# Substitutions in a minibinder against an Actinomycetes phosphopantetheinyl transferase

Our target was a phosphopantetheinyl transferase from Actinomycetes: MSRWGSAMVAFAGLTRPQDLLDGMRIEDVYTPAERLRSGAGRSLQHWAGRLAAKQAVLRLLGVPPTAEHLVQVEVLPRPTAACARTAACNDGHPPFVRLGPALAARIDQRIRLSLSHTSGRALAMAVASAGLPEDGDA

Our starting minibinder was: MSEVDRLEKEMKEFIELFAKLAQIDANKISSKEKKKKEIKINKKGIKKLKKHAKELVEELREEEKQ

The two are predicted to dock like this:
């Protein structure tokens, strides 16, 4: 059964990721892997995109966007060994969503995530779908 | 109206809101050169979003057909 969530995060005129968070701390909202492995933390647009994705997923799940919940929505670049080994990889690397246990228990479908931005806003859409696993969770 | 038709309508409305907000933001820019660059970025972001939404809706419709 399909359902979806969406969110926007304005970043125009802001300078630091902390400015997006309404007093929440970066380490309380973003996982260590998000801060390290995503690697692109220099751009406020990137931080805003991940925050929009977290909010969209929580809205899909009907869960309030507290720091405790935001950190349980992990948004990473898709790590595929197959794409790393082939020059002919024709898919973009869409962001991958991983849920903490309490959130994962609320849904048994895959979450599809779409991110975009303008010059001053990030936007995310999250959709639950029954799609087949393509590469497993290794 | 099917559930996928409802989702498509809601996504289109959300995308249109995003596009309107981007235009409002760009209209606040006093520099004509900077405004043109920002409009170009905005168009690219909106086009990407429309493409992704269309692809997702097509996939969901195919699932309905079985």
């Amino acid at each position: 059964m399909s359902r979806w969530g969406s969110a926007m995060v304005a970043f125009a005129g802001l300078t630091r990721p902390q400015d997006l968070l309404d007093g929440m701390r970066i380490e309380d909202v973003y996982t260590p892997a998000e801060r390290l492995r995503s690697g692109a933390g220099r751009s406020l647009q990137h931080w805003a995109g991940r925050l929009a994705a977290k909010q969209a997923v929580l809205r899909l799940l009907g869960v309030p966007p507290t720091a405790e919940h935001l950190v349980q929505v992990e948004v990473l670049p898709r790590p595929t060994a197959a794409c790393a080994r082939t020059a002919a990889c024709n898919d973009g690397h869409p962001p991958f969503v991983r849920l903490g246990p309490a959130l994962a228990a609320r849904i048994d479908q895959r979450i599809r995530l779409s991110l975009s931005h303008t010059s001053g806003r990030a936007l995310a859409m999250a959709v639950a779908s029954a799609g087949l696993p393509e590469d497993g969770d290794a | 109206m099917s559930e996928v038709d409802r989702l498509e309508k809601e996504m289109k409305e959300f995308i249109e809101l995003f596009a309107k907000l981007a235009q409002i933001d760009a209209n606040k820019i006093s520099s004509k050169e900077k405004k043109k660059k920002e409009i170009k970025i905005n168009k690219k972001g909106i086009k990407k979003l429309k493409k992704h939404a269309k692809e997702l809706v097509e996939e969901l419709r195919e699932e309905e057909k079985q």

Every structure and outcome here came from computational prediction of the binding interface, and none was measured.

## L to D at position 49, E to D at position 63

We began by changing the binder from L to D at position 49 and E to D at position 63, and predicted affinity fell sharply. The model could no longer place the binder with confidence. L49 had rested against target S116, L123 and M125, while E63 had only grazed the target. Burying a charge among those hydrophobic side chains seemed the likelier problem, though the substitutions were not separated.

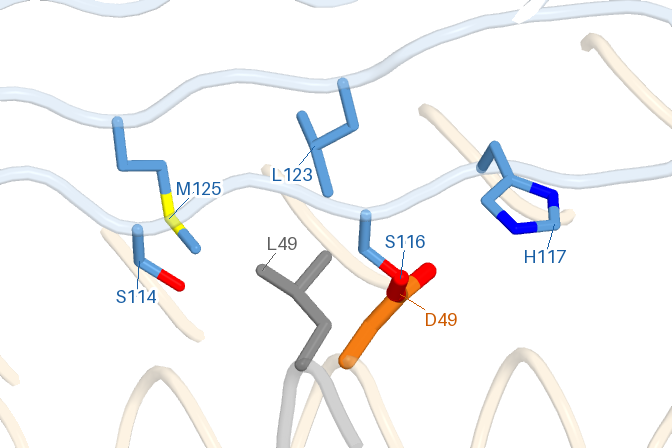
L to D at position 49, with the old side chain gray, the new one orange, and target S116, L123, M125 and their neighbours blue. In every panel, a dashed line is a polar contact in that particular model; the text follows the consensus of the predictions, so the two can differ.

## M to F at position 11, E to T at position 38

With M to F at position 11 and E to T at position 38, predicted binding was essentially unchanged. F11 kept methionine's contacts with target W4 and M125 and also reached V127. T38 gave up glutamate's hydrogen bond to target S119, and binder N42 lost its bond to that serine's side chain. Gains and losses may have cancelled, and the starting design remained the current lead.

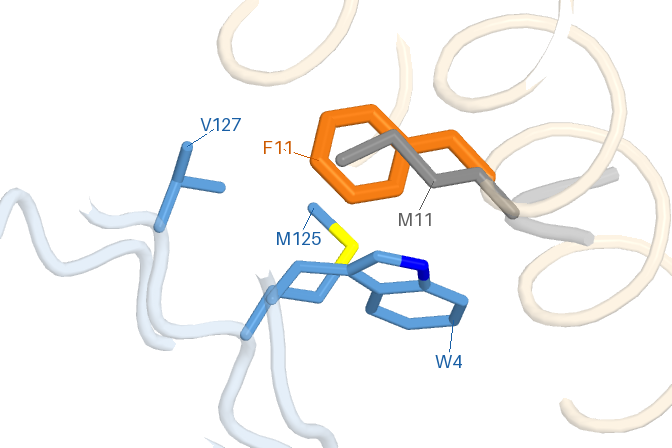
M to F at position 11, beside target W4, M125 and V127.

## A to H at position 22

A to H at position 22 was predicted to be strongly deleterious. Alanine had sat against target T118, and with histidine there, no reliable binding arrangement emerged. The natural inference was that a space suited to a methyl group could not hold a ring.

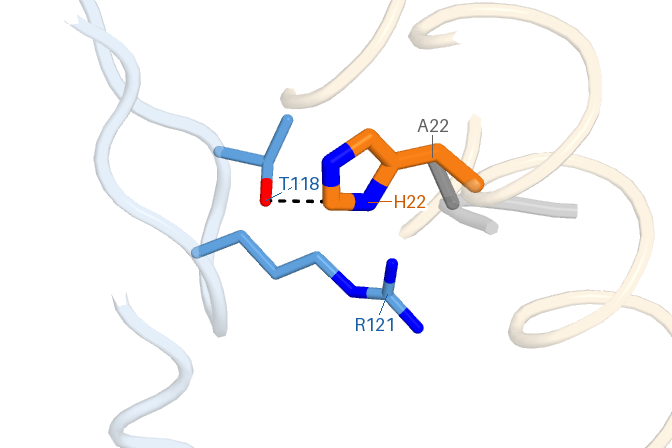
A to H at position 22, near target T118 and R121.

## E to A at position 38

Next came E to A at position 38. Predicted affinity rose greatly, and this variant became the current lead. Glutamate's hydrogen bond to target S119 disappeared, but binder I41 now packed against target T118, and binder H52 against target S114.

Why might losing a hydrogen bond help? A carboxylate pays to shed water, and alanine favors a helix, so the binder may have settled more easily. Threonine, which suits helices less well, had brought no such gain in its paired variant.

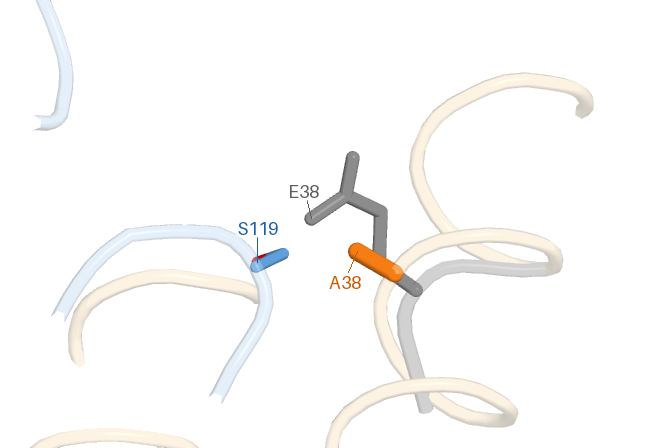
E to A at position 38, next to target S119.

## N to L at position 42

Changing N to L at position 42 greatly reduced predicted binding. Asparagine had hydrogen-bonded to the backbone and side chain of target S119. Leucine, similar in size, still touched target T118 but had no polar group to offer, and binder I41 also lost contact with S119. This target loop appeared to need a hydrogen-bonding partner.

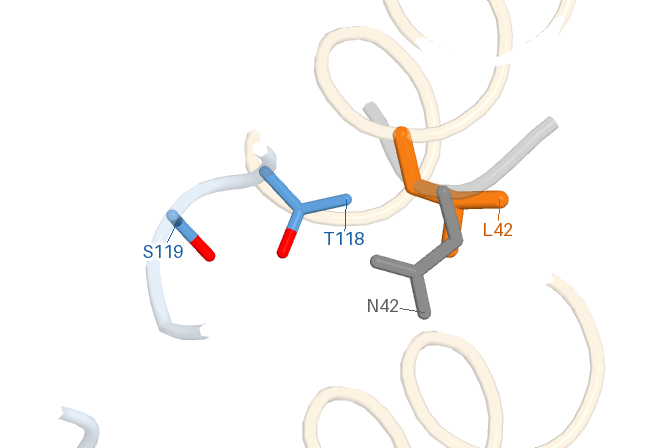
N to L at position 42, with target T118 and S119.

## M to L at position 11, L to Y at position 49

The variant with M to L at position 11 and L to Y at position 49 scored far below the current lead. L11 still met target W4 and M125, and Y49 still met target S116, L123 and M125, so these contacts did not explain the drop. Binder E63 did lose its contact with target A130. Tyrosine may have crowded the target's strands, but the branched leucine could also have contributed.

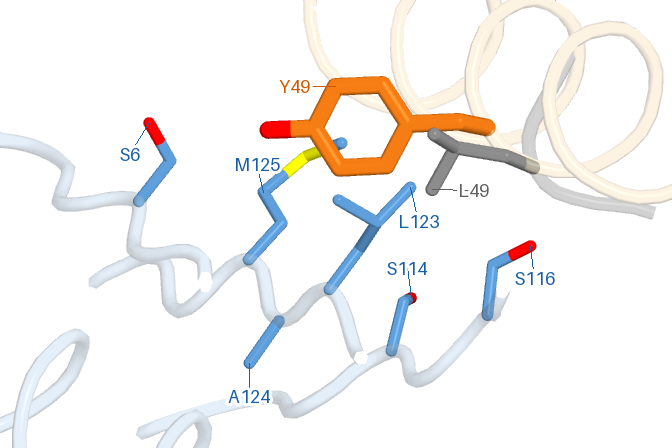
L to Y at position 49, with target residues including S116, L123 and M125.

## A to H at position 38, I to H at position 46

What about A to H at position 38 with I to H at position 46? By the model, this variant was much less likely to bind. H38 pressed against target S119, which alanine had only brushed, and binder N42 lost its bond to the serine's side chain. H46 lost isoleucine's faint contact with target S116. The result fitted a preference for a small residue at position 38, without isolating it.

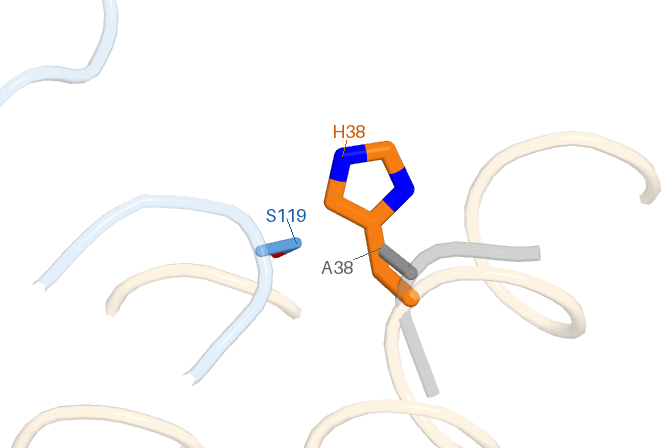
A to H at position 38, beside target S119.

## L to N at position 7, L to I at position 17

Together, L to N at position 7 and L to I at position 17 were predicted to be neutral. The leucines had packed against target W4 and M8, respectively, and their replacements hardly reached those partners. Meanwhile, binder L56 shifted from target R112 to V127, and binder E59 added packing against R112. Either the replaced leucines mattered little, or the adjustments compensated.

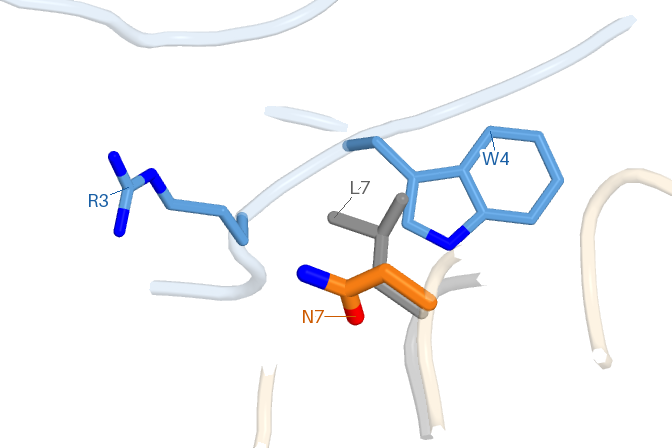
L to N at position 7, near target R3 and W4.

## E to Y at position 59

E to Y at position 59 left predicted affinity about where it was. Glutamate had formed a salt bridge with target R112. Tyrosine instead lay against target R112, S129, G131 and L132, and hydrogen-bonded to D135 and the L132 backbone. The broader contact may only have repaid the lost salt bridge, perhaps because much of it involved the end of the target chain, and chain ends are often mobile.

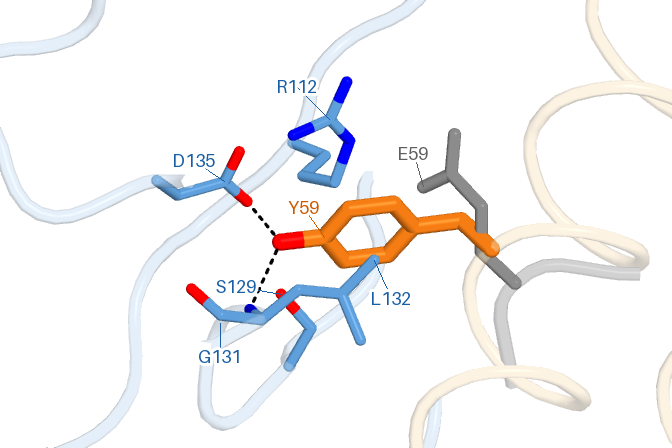
E to Y at position 59, among target R112, S129, G131, L132 and D135.

## G to Y at position 45

G to Y at position 45 scored about level with the current lead. Glycine's backbone had hydrogen-bonded to target S116, whereas tyrosine leaned on target H117. Binder I15 and F18 gained packing, but binder I41 left target T118 and S119, and binder N42 lost its bond to the S119 side chain. The interface seemed to absorb the ring by trading contacts between the binder's helices.

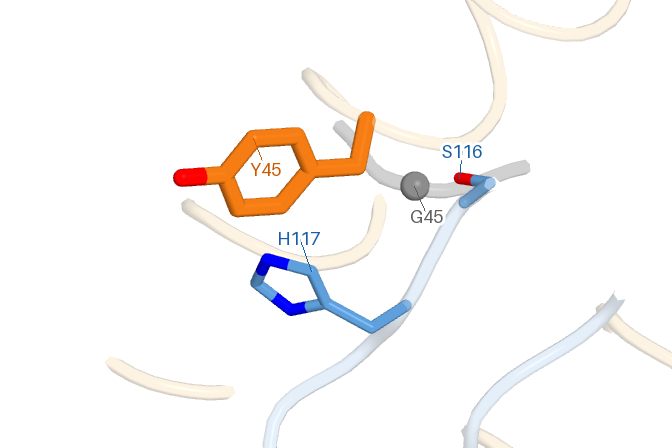
G to Y at position 45, with target S116 and H117.

## E to H at position 3, L to P at position 60

Predicted binding was reduced by E to H at position 3 combined with L to P at position 60. H3 reached target L132, where glutamate had had no stable partner. P60 touched target R112 in place of V127, and binder E59 lost its salt bridge to R112. Proline lacks the backbone hydrogen that a helix relies on, so distortion of the second helix was a plausible cause.

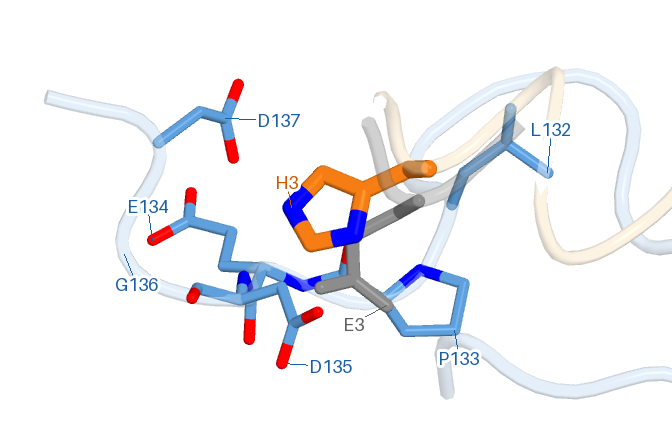
E to H at position 3, with the old binder laid onto the new pose near target L132 through D137.

## L to I at position 7, F to W at position 14

Then came L to I at position 7 and F to W at position 14. Predicted binding improved, and both joined A38 in the current lead. I7 kept the contact with target W4 and added R3. W14 covered target W4, S6, A7, M8 and L123, as phenylalanine had, while losing M125 and gaining a hydrogen bond to S6. Tryptophan's ring NH allows a bond that phenylalanine cannot make, but either substitution could have supplied the gain.

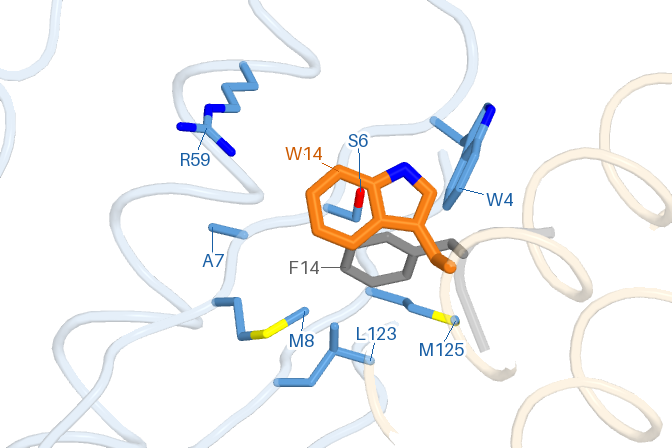
F to W at position 14, with target residues including W4, S6, M8 and L123.

## W to G at position 14, I to V at position 15

After W to G at position 14 and I to V at position 15, predicted affinity hardly moved. Glycine lost tryptophan's packing and hydrogen bond, retaining only a faint touch on target L123. Neither residue at position 15 held a steady contact. Binder E59 gained a hydrogen bond to target S129, but the contacts did not really explain this tolerance, a warning against calling W14 essential. The current lead kept its tryptophan.

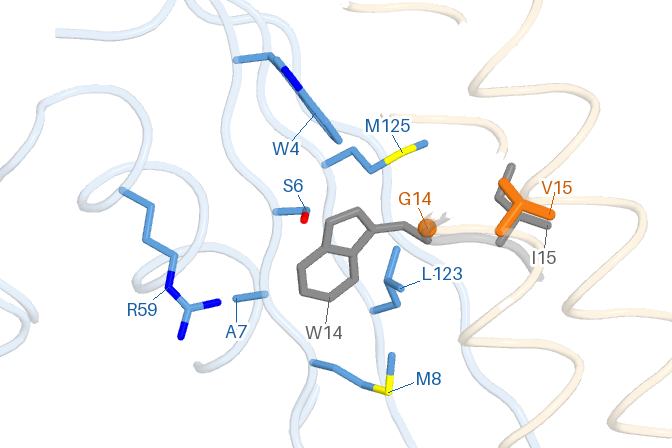
W to G at position 14 and I to V at position 15, near target W4, S6, M8, L123 and M125.

## E to K at position 10, L to K at position 60

The pairing of E to K at position 10 with L to K at position 60 was neutral in the prediction. K10 stayed against target W4 without glutamate's hydrogen bond. K60 preserved leucine's contact with target V127 and bonded to the backbone of target A128, while binder I7 and M11 lost some packing. Lysine's long hydrocarbon stem may have stood in for leucine.

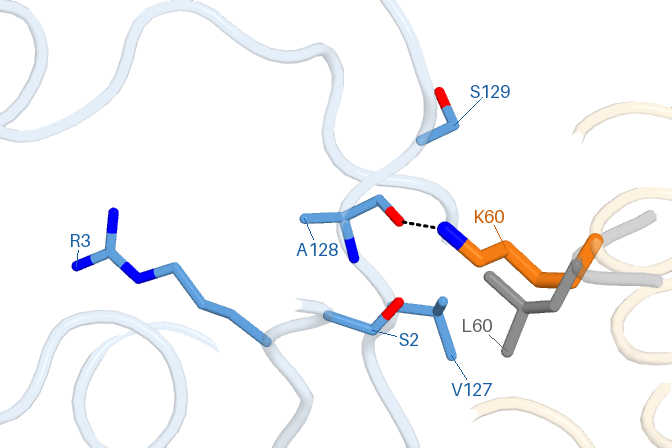
L to K at position 60, near target R3, V127, A128 and S129.

## E to Q at position 3

E to Q at position 3 made no appreciable difference to predicted binding. In the current lead, binder E3 formed a salt bridge with target R3, and glutamine replaced it with a hydrogen bond and packing. A neutral polar partner apparently served about as well as a charged one.

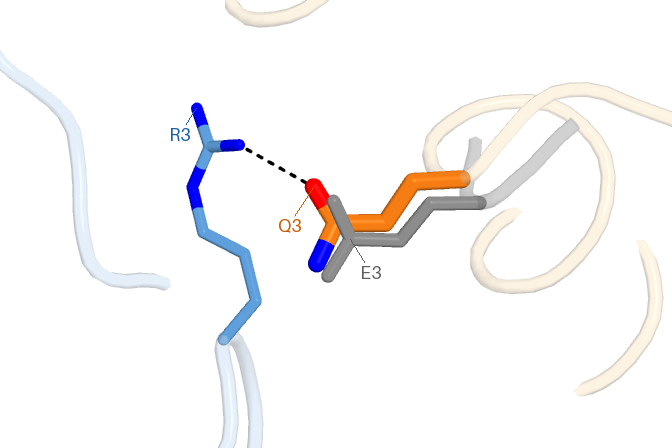
E to Q at position 3, beside target R3.

## D to Q at position 25, L to D at position 60

With D to Q at position 25 and L to D at position 60, predicted affinity fell steeply. Q25 lost aspartate's salt bridge to target R121. D60 exchanged packing against target V127 for a salt bridge to target R3, while binder E63 lost its own bridge to that arginine. Binder W14 also lost its bond to target S6. Either substitution could have done the damage, by removing a charge pair or hydrophobic cover.

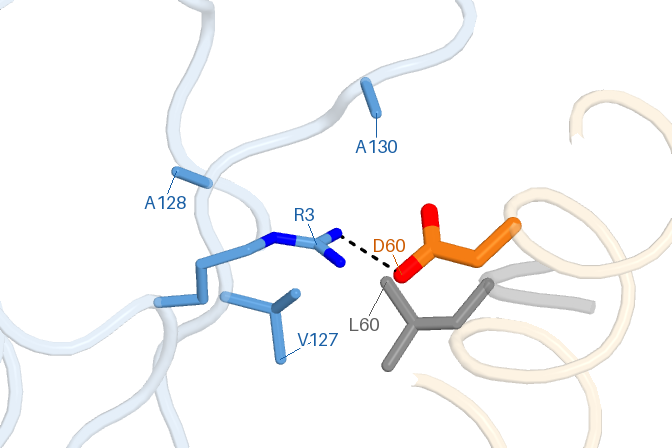
L to D at position 60, with target R3, V127, A128 and A130.

## E to K at position 10, L to A at position 49

E to K at position 10 with L to A at position 49 was predicted to be beneficial, and both were carried forward. K10 again touched target W4 without the hydrogen bond. A49 only skimmed leucine's former partners, target S116, L123 and M125. Farther along the helix, however, binder H52 bonded to the backbone of target L115, L56 packed against target R112, and E59 bonded to target S129.

A smaller residue may have let that helix seat better, consistent with the poor showing of the Y49 variant. K10 had earlier appeared in a neutral pair, which hinted at a role for alanine without isolating it.

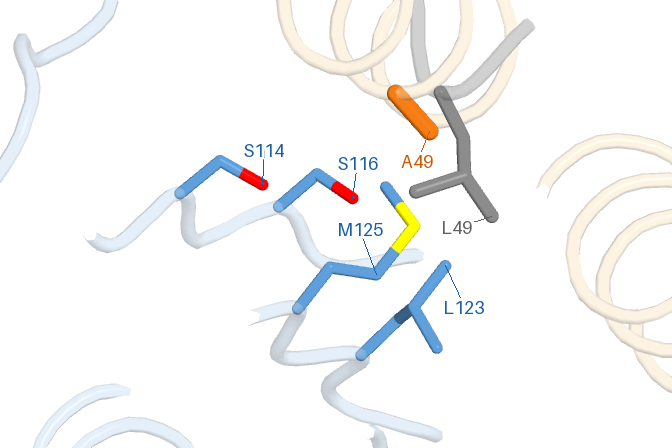
L to A at position 49, facing target S114, S116, L123 and M125.

## The substitutions carried forward

That variant was the best overall, with predicted binding far above the start and a confidently modelled interface. It carried L to I at position 7, E to K at position 10, F to W at position 14, E to A at position 38 and L to A at position 49.

Its sequence was: MSEVDRIEKKMKEWIELFAKLAQIDANKISSKEKKKKAIKINKKGIKKAKKHAKELVEELREEEKQ

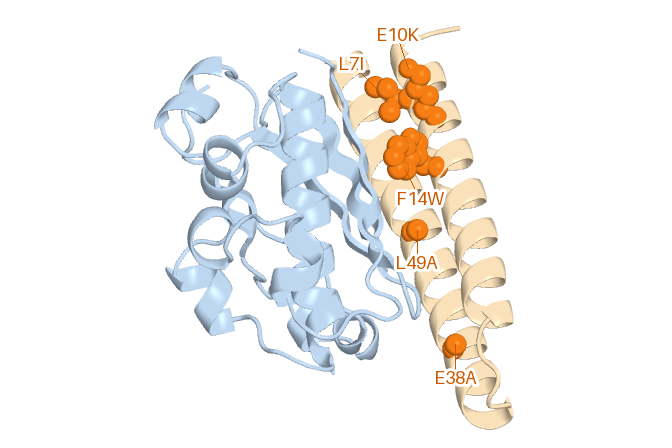
The whole final complex, with the target pale blue, the binder pale orange and side chains that differ from the start as orange spheres.

So what did this target want? The predictions favored a largely hydrophobic binder face across its strands. Binder I7, M11, W14, F18 and L21 covered target W4, M8, L123 and M125, while binder L56 and L60 covered target V127. Of these, F18, L21 and L56 were never substituted, and position 14 tolerated glycine in one pairing.

Around the target's T118 and S119 loop, the predictions most clearly favored alanine at binder positions 22 and 38 and asparagine at 42. Asparagine's bond to the S119 backbone probably mattered most, since its bond to the side chain was lost in neutral variants. Paired substitutions also suggested a small, nonpolar residue at position 49, an aspartate at 25 facing target R121, and a side chain with a substantial hydrocarbon portion at 60.

The model disfavored histidine at position 22 and leucine at 42. With less certainty, it argued against histidine at 38, aspartate or tyrosine at 49, and proline or aspartate at 60. Added contacts alone were a poor guide: the predictions favored small side chains where the helices ran close to the target, with polar partners kept for its S119 and R121.